The surface this binder covered was a patch of beta strands and neighboring loops, where aromatic side chains lay among small polar and charged ones. It belongs to a DUF4249 family protein from the Bacteroidota/Chlorobiota group. Every structure and binding outcome described here was predicted by a model, not measured.

The target sequence: MNADLKRIVFILSVTTLMISCREEIIEPGNLIGKINEPVQLRENNSYMFLLNAENLTMDMSVPLYLNSIRTRFSIKLIGYESGYTSVAVQDNHDMEKFSYFINREISYYTELLDGYVPATIKIRTNEFTGQIQIEFRKTL

The starting binder, a 72-residue miniprotein: QKFNFSKKTKEEVVKLFEENPDLFEHFVFVYGSKETKKAYKEAKKKGDLKPVIESFAEIIKKDPEKYKGRAQ

Predicted starting complex, target first:
């Protein structure tokens, strides 16, 4: 009896942790709540953009305010169903430094942006359905 | 994946955009001149993107390293 109860409690505990870990995989910076309402989170060393989109067409341009020549760009997209997202980065002289086209799942992509200040991110969606996270973080 | 237009012929760029019209729209949005964006809108209304794809592919091939794109 006690051994069987311990096994059941252990299994339930592991299952609960797995469910909680799934929910906690969506960290506060990954919290995607209201549909079609972008969330921006700013910290001393980072900027994060979060979007839970359903058939969304939008266009926005956002200053990053990181003022660093060495940052790490990260992006992931889950639950992709349709449409696309277009990301462009301008430096502090309005020069396009790179772009990212997204029309499928991205488990995780990261790239070091070195030698320029990523001053502005431009984000456009076109009939896009999916959950996207974009992060810029200062690095040493 | 990073796009490297230096390693593509103009014809390969045209084919890439003809097969991927949303990717083409992305490049027009990010890198296109005012004139290219206007031509794109007109071509889209007519339902024939090929002339603007060919024109933009030529522009890309003149300075391929300017067009730094990533995709899946």
């Amino acid at each position: 009896m006690n051994a069987d109860l311990k096994r059941i409690v252990f299994i339930l505990s592991v299952t609960t942790l797995m469910i909680s870990c799934r929910e906690e995989i969506i960290e506060p910076g990954n919290l995607i709540g209201k549909i079609n309402e972008p969330v921006q989170l700013r910290e001393n060393n980072s900027y994060m953009f979060l979007l839970n989109a359903e058939n969304l067409t939008m266009d926005m341009s956002v200053p990053l305010y990181l003022n660093s020549i060495r940052t790490r760009f990260s992006i992931k997209l889950i639950g992709y169903e349709s449409g696309y997202t277009s990301v462009a980065v301008q430096d502090n002289h309005d020069m396009e430094k790179f772009s990212y086209f997204i029309n499928r799942e991205i488990s995780y992509y990261t790239e070091l942006l070195d030698g320029y200040v990523p001053a502005t991110i431009k984000i456009r969606t076109n009939e896009f359905t999916g959950q996207i996270q974009i992060e810029f973080r200062k690095t040493l | 994946q990073k796009f490297n237009f230096s390693k593509k012929t103009k014809e390969e760029v045209v084919k890439l955009f003809e097969e991927n019209p949303d990717l083409f729209e992305h490049f027009v949005f990010v890198y296109g001149s005012k004139e290219t964006k206007k031509a794109y809108k007109e071509a889209k209304k007519k339902g024939d993107l090929k002339p603007v794809i060919e024109s933009f592919a030529e522009i890309i091939k003149k300075d391929p390293e300017k067009y730094k794109g990533r995709a899946q």

The binder's second helix lay across target residues including Tyr84, Ser86, Ser99 and Phe101, while a short strand near its C-terminus paired with the target's backbone. Each round made one or more changes to the reference, meaning the best design up to that point.

Round 1 tried Phe29Met in the second helix, and the predicted binding outlook was positive. The phenylalanine had rested against the target's Asp59 and Arg124; methionine kept only Arg124, and the binder's Gln72 gained a backbone hydrogen bond with target Phe101. A flexible side chain may have let the binder settle more comfortably. This design became the reference.

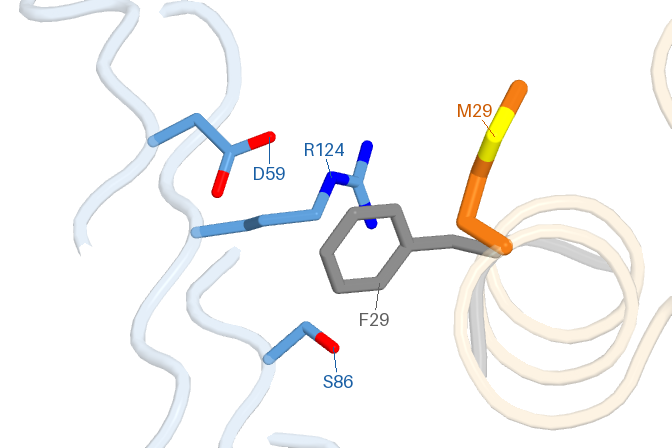
Phe29Met near target Asp59, Ser86 and Arg124, with the old side chain in gray, the new one in orange and target residues in blue. Each close-up shows one of several predicted models, with close polar atoms joined by dashes; the description keeps to bonds found in a majority of the models.

In round 2, His26Phe severely destabilized the modelled complex, leaving no reliable binding pose. From the second helix, His26 had hydrogen bonded to the target's Ser86 and Ser99 and nestled against Ser86, Tyr100 and Phe101. Phenylalanine offers a ring without nitrogens, so it probably left the serine hydroxyls short of a partner.

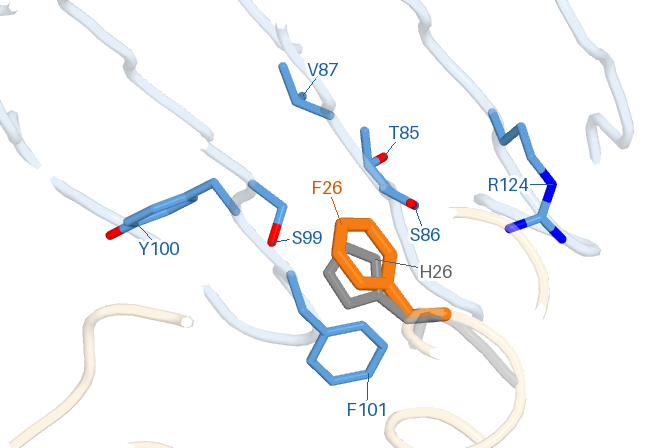
His26Phe laid onto the earlier pose, near target Ser86, Ser99, Tyr100 and Phe101.

Round 3's Val30Thr, compared with the reference, was predicted to roughly preserve affinity. Valine, on the same helix, had packed against target Ala88 and Ser99, whereas threonine only grazed those two, Ser86 and Glu96. The side chains have nearly the same branched shape, which may explain the tolerance. The reference kept valine.

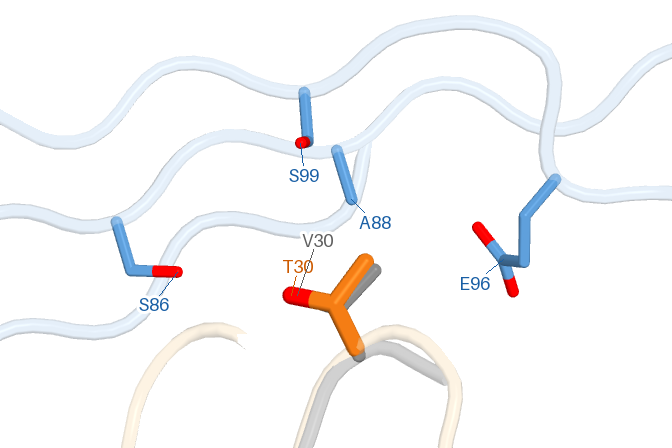
Val30Thr beside target Ser86, Ala88, Glu96 and Ser99.

Modelling Glu58Lys in round 4 suggested essentially unchanged binding. This position in the binder's fourth helix made no lasting contact with the target in either form, so reversing its charge apparently mattered little. The change was not kept.

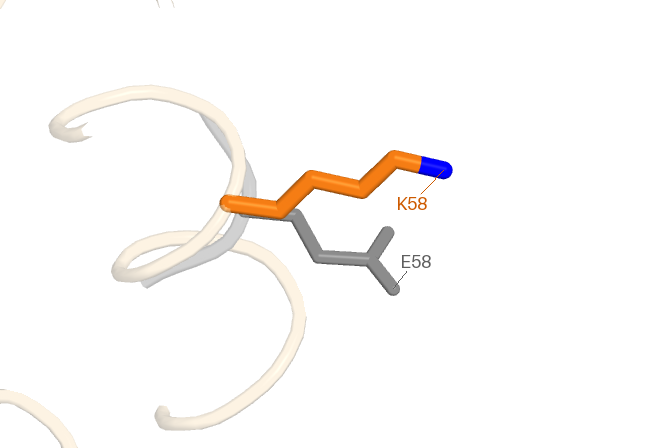
Glu58Lys, with no target residue near enough to be drawn.

For round 5, His26Gln/Arg70Ile/Gln72Tyr, the predicted outlook was strongly negative, and the binder could not be placed with confidence. Besides His26, this altered Arg70 in the short strand, which had paired with the backbone of target Ser99 and Phe101, leaned on Phe98 and Tyr100, and formed a salt bridge with Glu111. Gln72, at the binder's tip, had reached target Tyr100, Arg104 and Ile106. Isoleucine cannot form that salt bridge, but the round could not apportion blame.

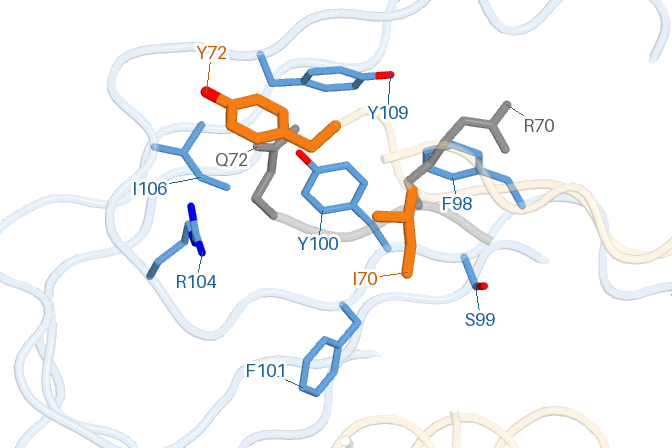
Arg70Ile and Gln72Tyr laid onto the earlier pose, near target Phe98, Tyr100, Arg104 and Ile106.

His26Trp, in round 6, greatly destabilized the predicted complex, and no dependable pose emerged. Tryptophan has a ring nitrogen that can donate a hydrogen bond, but it is much larger than histidine. It probably could not fit beside the target's Phe101 while reaching Ser86 and Ser99.

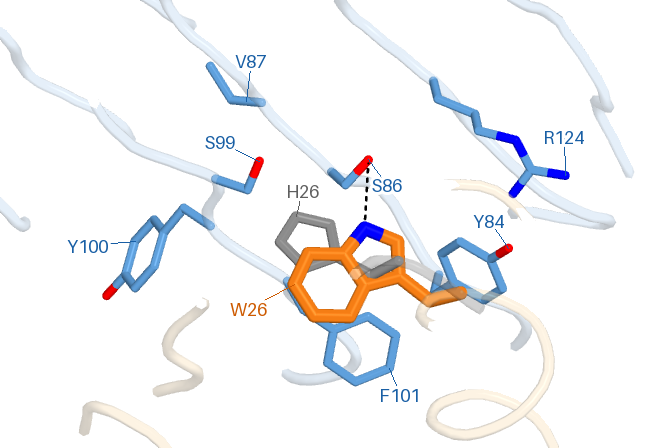
His26Trp among target Tyr84, Ser86, Ser99, Tyr100 and Phe101.

Round 7's Leu23Met/Met29Phe/Val30Thr was predicted to reduce affinity. Binder positions 23 and 29 still touched target Phe101 and Arg124 respectively, and Thr30 again made only glancing contact. The binder's Glu25 gained packing on target Tyr84, but His26 lost its hydrogen bond to Ser99. Undoing round 1 plausibly contributed, although Leu23Met was never tested alone.

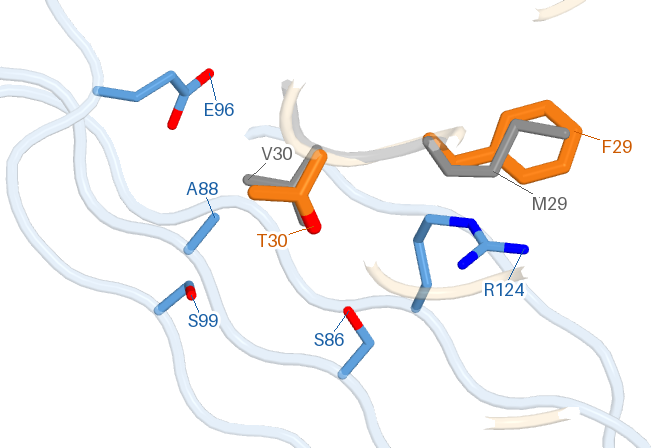
Val30Thr and Met29Phe near target Ser86, Ala88, Glu96, Ser99 and Arg124.

Modelling Val30Leu in round 8 suggested much poorer binding. Leucine kept valine's contact with target Ala88 but lost the one with Ser99. Since threonine had been tolerated, the likely issue was shape: leucine is longer and branches farther from the backbone, and may have propped the helix away from the target.

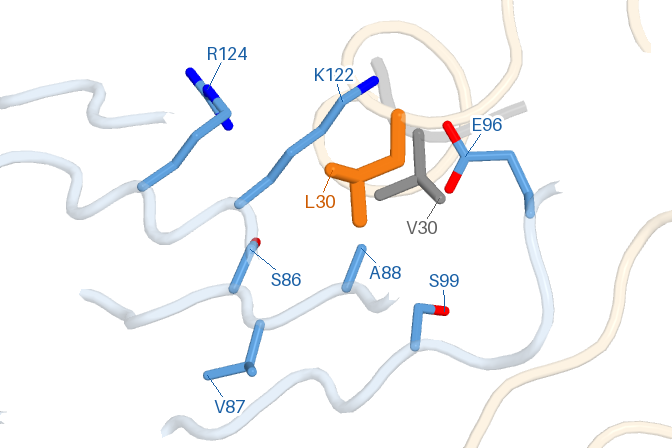
Val30Leu near target Ser86, Ala88, Glu96 and Ser99.

Round 9 combined Asp22His/Leu23Met/Glu25Met, with a very unfavorable predicted outlook and no trustworthy pose. All three sit in the second helix, where Asp22 had packed against target Tyr84 and Phe101, and Leu23 against Phe101. Glu25 had hydrogen bonded to Tyr84 and formed a salt bridge with Arg124. Methionine cannot replace that acidic group, one possible cause among the three changes.

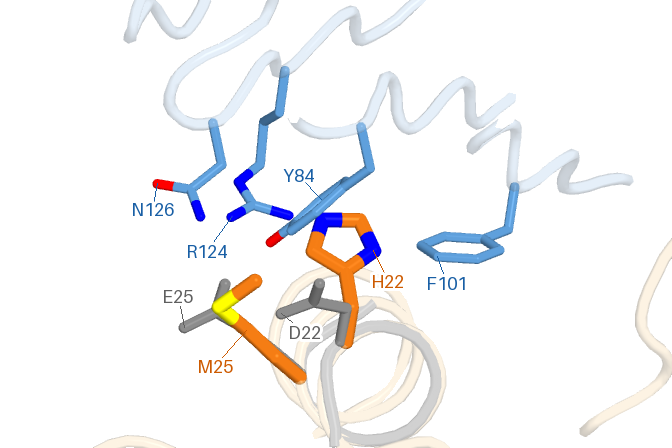
Asp22His and Glu25Met laid onto the earlier pose, near target Tyr84, Phe101, Arg124 and Asn126.

In round 10, Asp22Asn/Tyr31Ile/Arg70Ile badly destabilized the modelled complex, whose arrangement became uncertain. The binder's Tyr31 had lain against target Glu96 and Ser99 and hydrogen bonded to the latter. The two isoleucines removed its hydroxyl and the charge that Arg70 had offered target Glu111. Either loss might have mattered, and the milder swap at position 22 could not be judged separately.

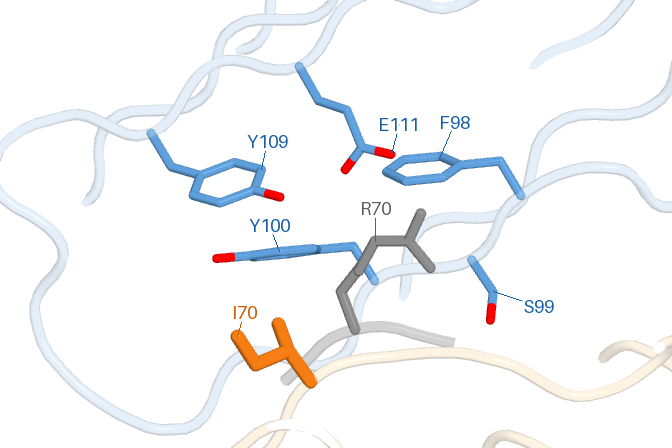
Arg70Ile laid onto the earlier pose, near target Phe98, Tyr100, Tyr109 and Glu111.

Round 11's Thr9Ser/Val30Thr/Gln72Val was predicted to enhance affinity by a large margin. Loop position 9 stayed clear of the target, and Thr30 only brushed it. Val72 gave up glutamine's hydrogen bond to target Tyr100 but tucked against Ile75, Tyr100, Ile102, Ile106 and Tyr109, with backbone hydrogen bonds to Phe101 and Arg104.

Elsewhere, the binder's Lys2 and Lys68 gained contact with target Phe98, Arg70 moved from Tyr100 to hydrogen bond with Tyr109, and Ala71 left Phe101. Burying valine in a hydrophobic pocket seemed the likeliest source of the gain, though no variant isolated it. All three changes entered the new reference.

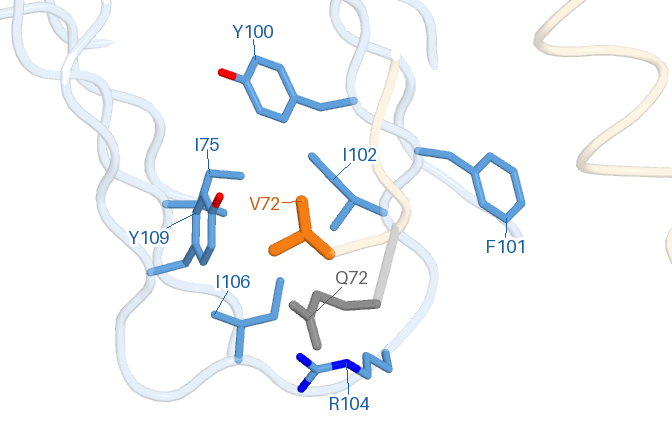
Gln72Val among target Ile75, Tyr100, Ile102, Arg104, Ile106 and Tyr109.

Modelling His26Gln on its own in round 12 suggested far weaker binding, with no credible pose. Glutamine can donate and accept hydrogen bonds, but it lacks the flat ring that had rested on target Ser86 and Phe101. Taken with phenylalanine and tryptophan, this implied that the site needed histidine's particular mix of compact shape and polarity.

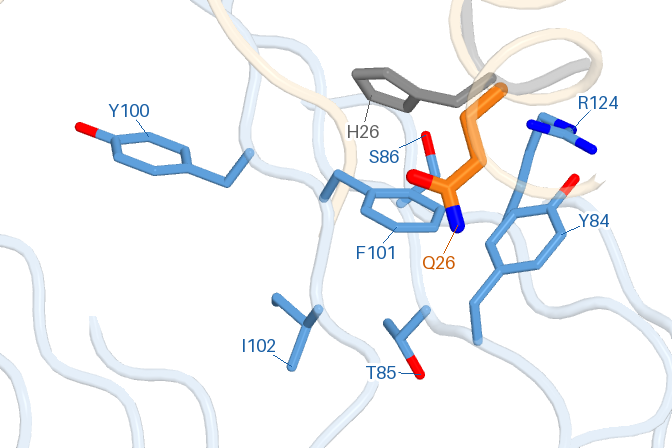
His26Gln laid onto the earlier pose, near target Tyr84, Ser86, Tyr100 and Phe101.

The predicted outlook for round 13, Leu23Ala/Glu25Gln/Arg70His, was very poor, and the binder's placement was unresolved. Alanine shortened the side chain facing target Phe101, glutamine removed the charge facing Arg124, and histidine was probably too short to reach Glu111. Both salt bridges were thus at risk, but no single change could be blamed.

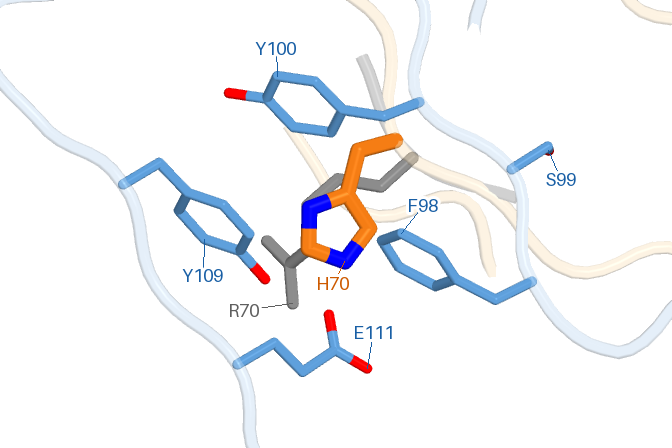
Arg70His near target Phe98, Ser99, Tyr100, Tyr109 and Glu111.

In round 14, Asp22Gln/Lys68Glu/Arg70Lys sharply destabilized the predicted complex. Gln22 retained the contacts with target Tyr84 and Phe101. Lys68, in the loop before the binder's strand, had packed on Phe98 and hydrogen bonded to Ser99 through its backbone; glutamate made no lasting contact. Lys70, despite its positive charge, held only the backbone pairing with Ser99. The binder's Lys2 also lost Phe98 and Val72 lost Ile75, suggesting that the whole C-terminal segment had loosened.

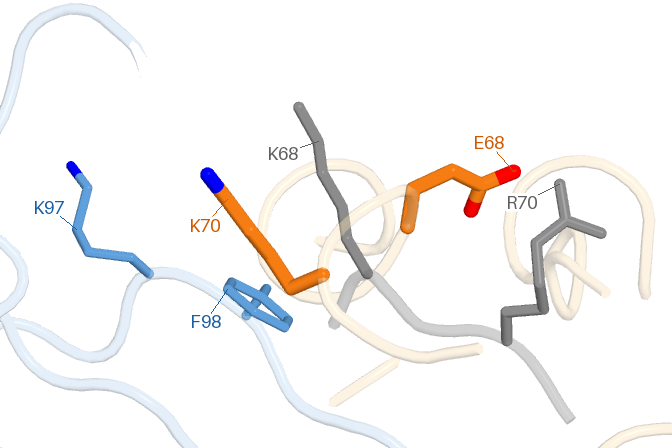
Arg70Lys and Lys68Glu near target Lys97 and Phe98, with the old binder laid onto the new pose.

Round 15's Glu25Arg was predicted to reduce affinity drastically, yielding no convincing pose. In the reference, Glu25 hydrogen bonded to target Tyr84 and Asn126 and paired with Arg124. Arginine put a positive charge opposite another, which probably turned attraction into repulsion.

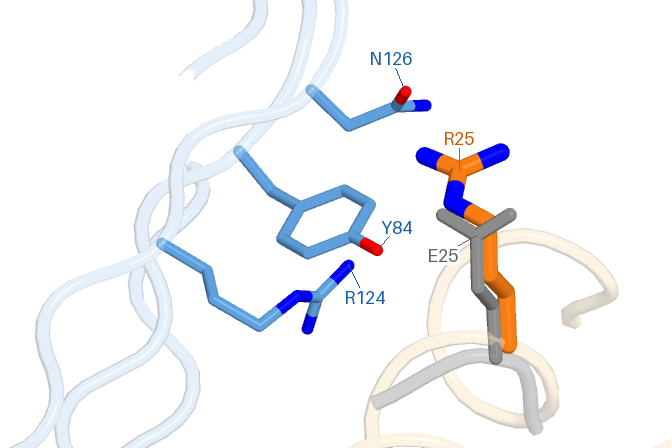
Glu25Arg laid onto the earlier pose, facing target Tyr84, Arg124 and Asn126.

Modelling Tyr31Ile alone in round 16 pointed to much worse binding, again without a settled pose. Isoleucine has neither the broad ring that covered target Glu96 and Ser99 nor a hydroxyl for hydrogen bonding. Hydrophobic bulk was apparently insufficient here, and this change could by itself have accounted for round 10.

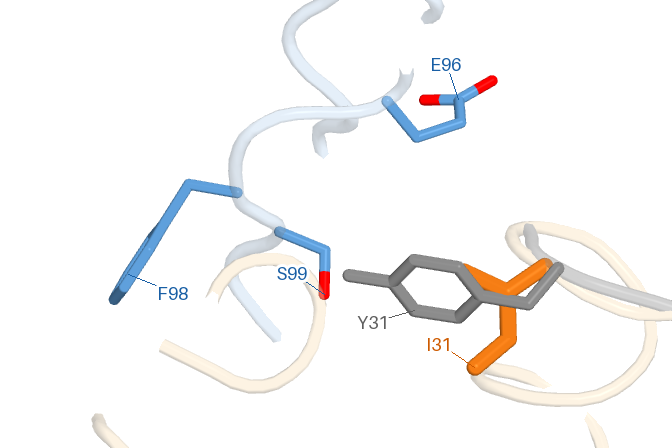
Tyr31Ile laid onto the earlier pose, near target Glu96, Phe98 and Ser99.

For Lys68Phe in round 17, the predicted outlook was strongly negative. Phenylalanine still packed against target Phe98, but the backbone hydrogen bonds to Ser99 disappeared. As with glutamate in round 14, a new side chain may have shifted the loop out of position, and contact between the aromatic residues did not compensate.

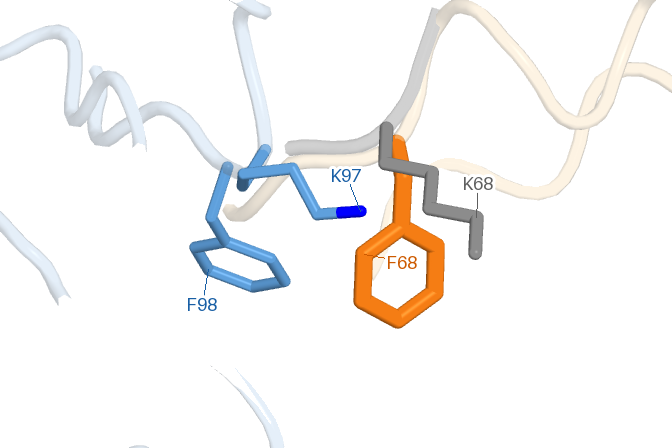
Lys68Phe beside target Lys97 and Phe98.

The best design overall came from round 11 and carried Thr9Ser/Phe29Met/Val30Thr/Gln72Val. It was predicted to bind far better than the start, with a confidently modelled interface.

Its sequence: QKFNFSKKSKEEVVKLFEENPDLFEHFVMTYGSKETKKAYKEAKKKGDLKPVIESFAEIIKKDPEKYKGRAV

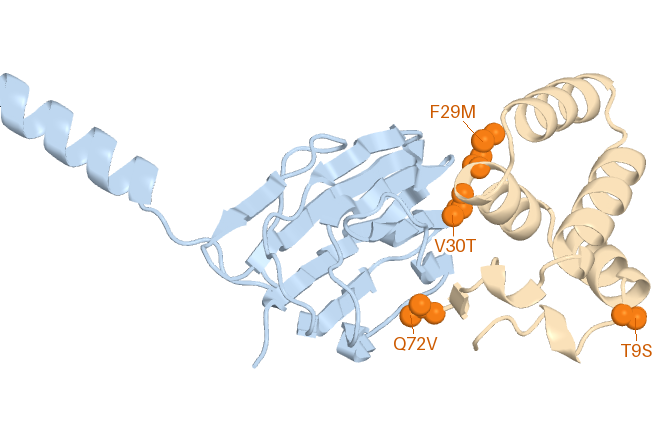
The whole final complex, with the target in pale blue, the binder in pale orange and side chains that differ from the start as orange spheres.

Along the binder's helix, the predictions favored histidine at 26 for the target's Ser86, Ser99 and Phe101, glutamate at 25 facing Arg124, and tyrosine at 31 over Glu96 and Ser99. Methionine suited 29 better than phenylalanine, and 30 accepted a compact valine or threonine. Asp22 and Leu23 covered target Phe101, though neither was varied alone.

At the C-terminus, they favored backbone pairing with target Ser99 and Phe101, supported by lysine at 68. Arginine at 70 reaching Tyr109 and Glu111, and a small hydrophobic residue at 72 for the pocket around Ile102 and Ile106, also appeared valuable, although that evidence came from combined changes. The predictions argued against replacing His26 or Tyr31, placing a positive charge at 25, lengthening the side chain at 30, or disturbing the loop that led into the paired strand.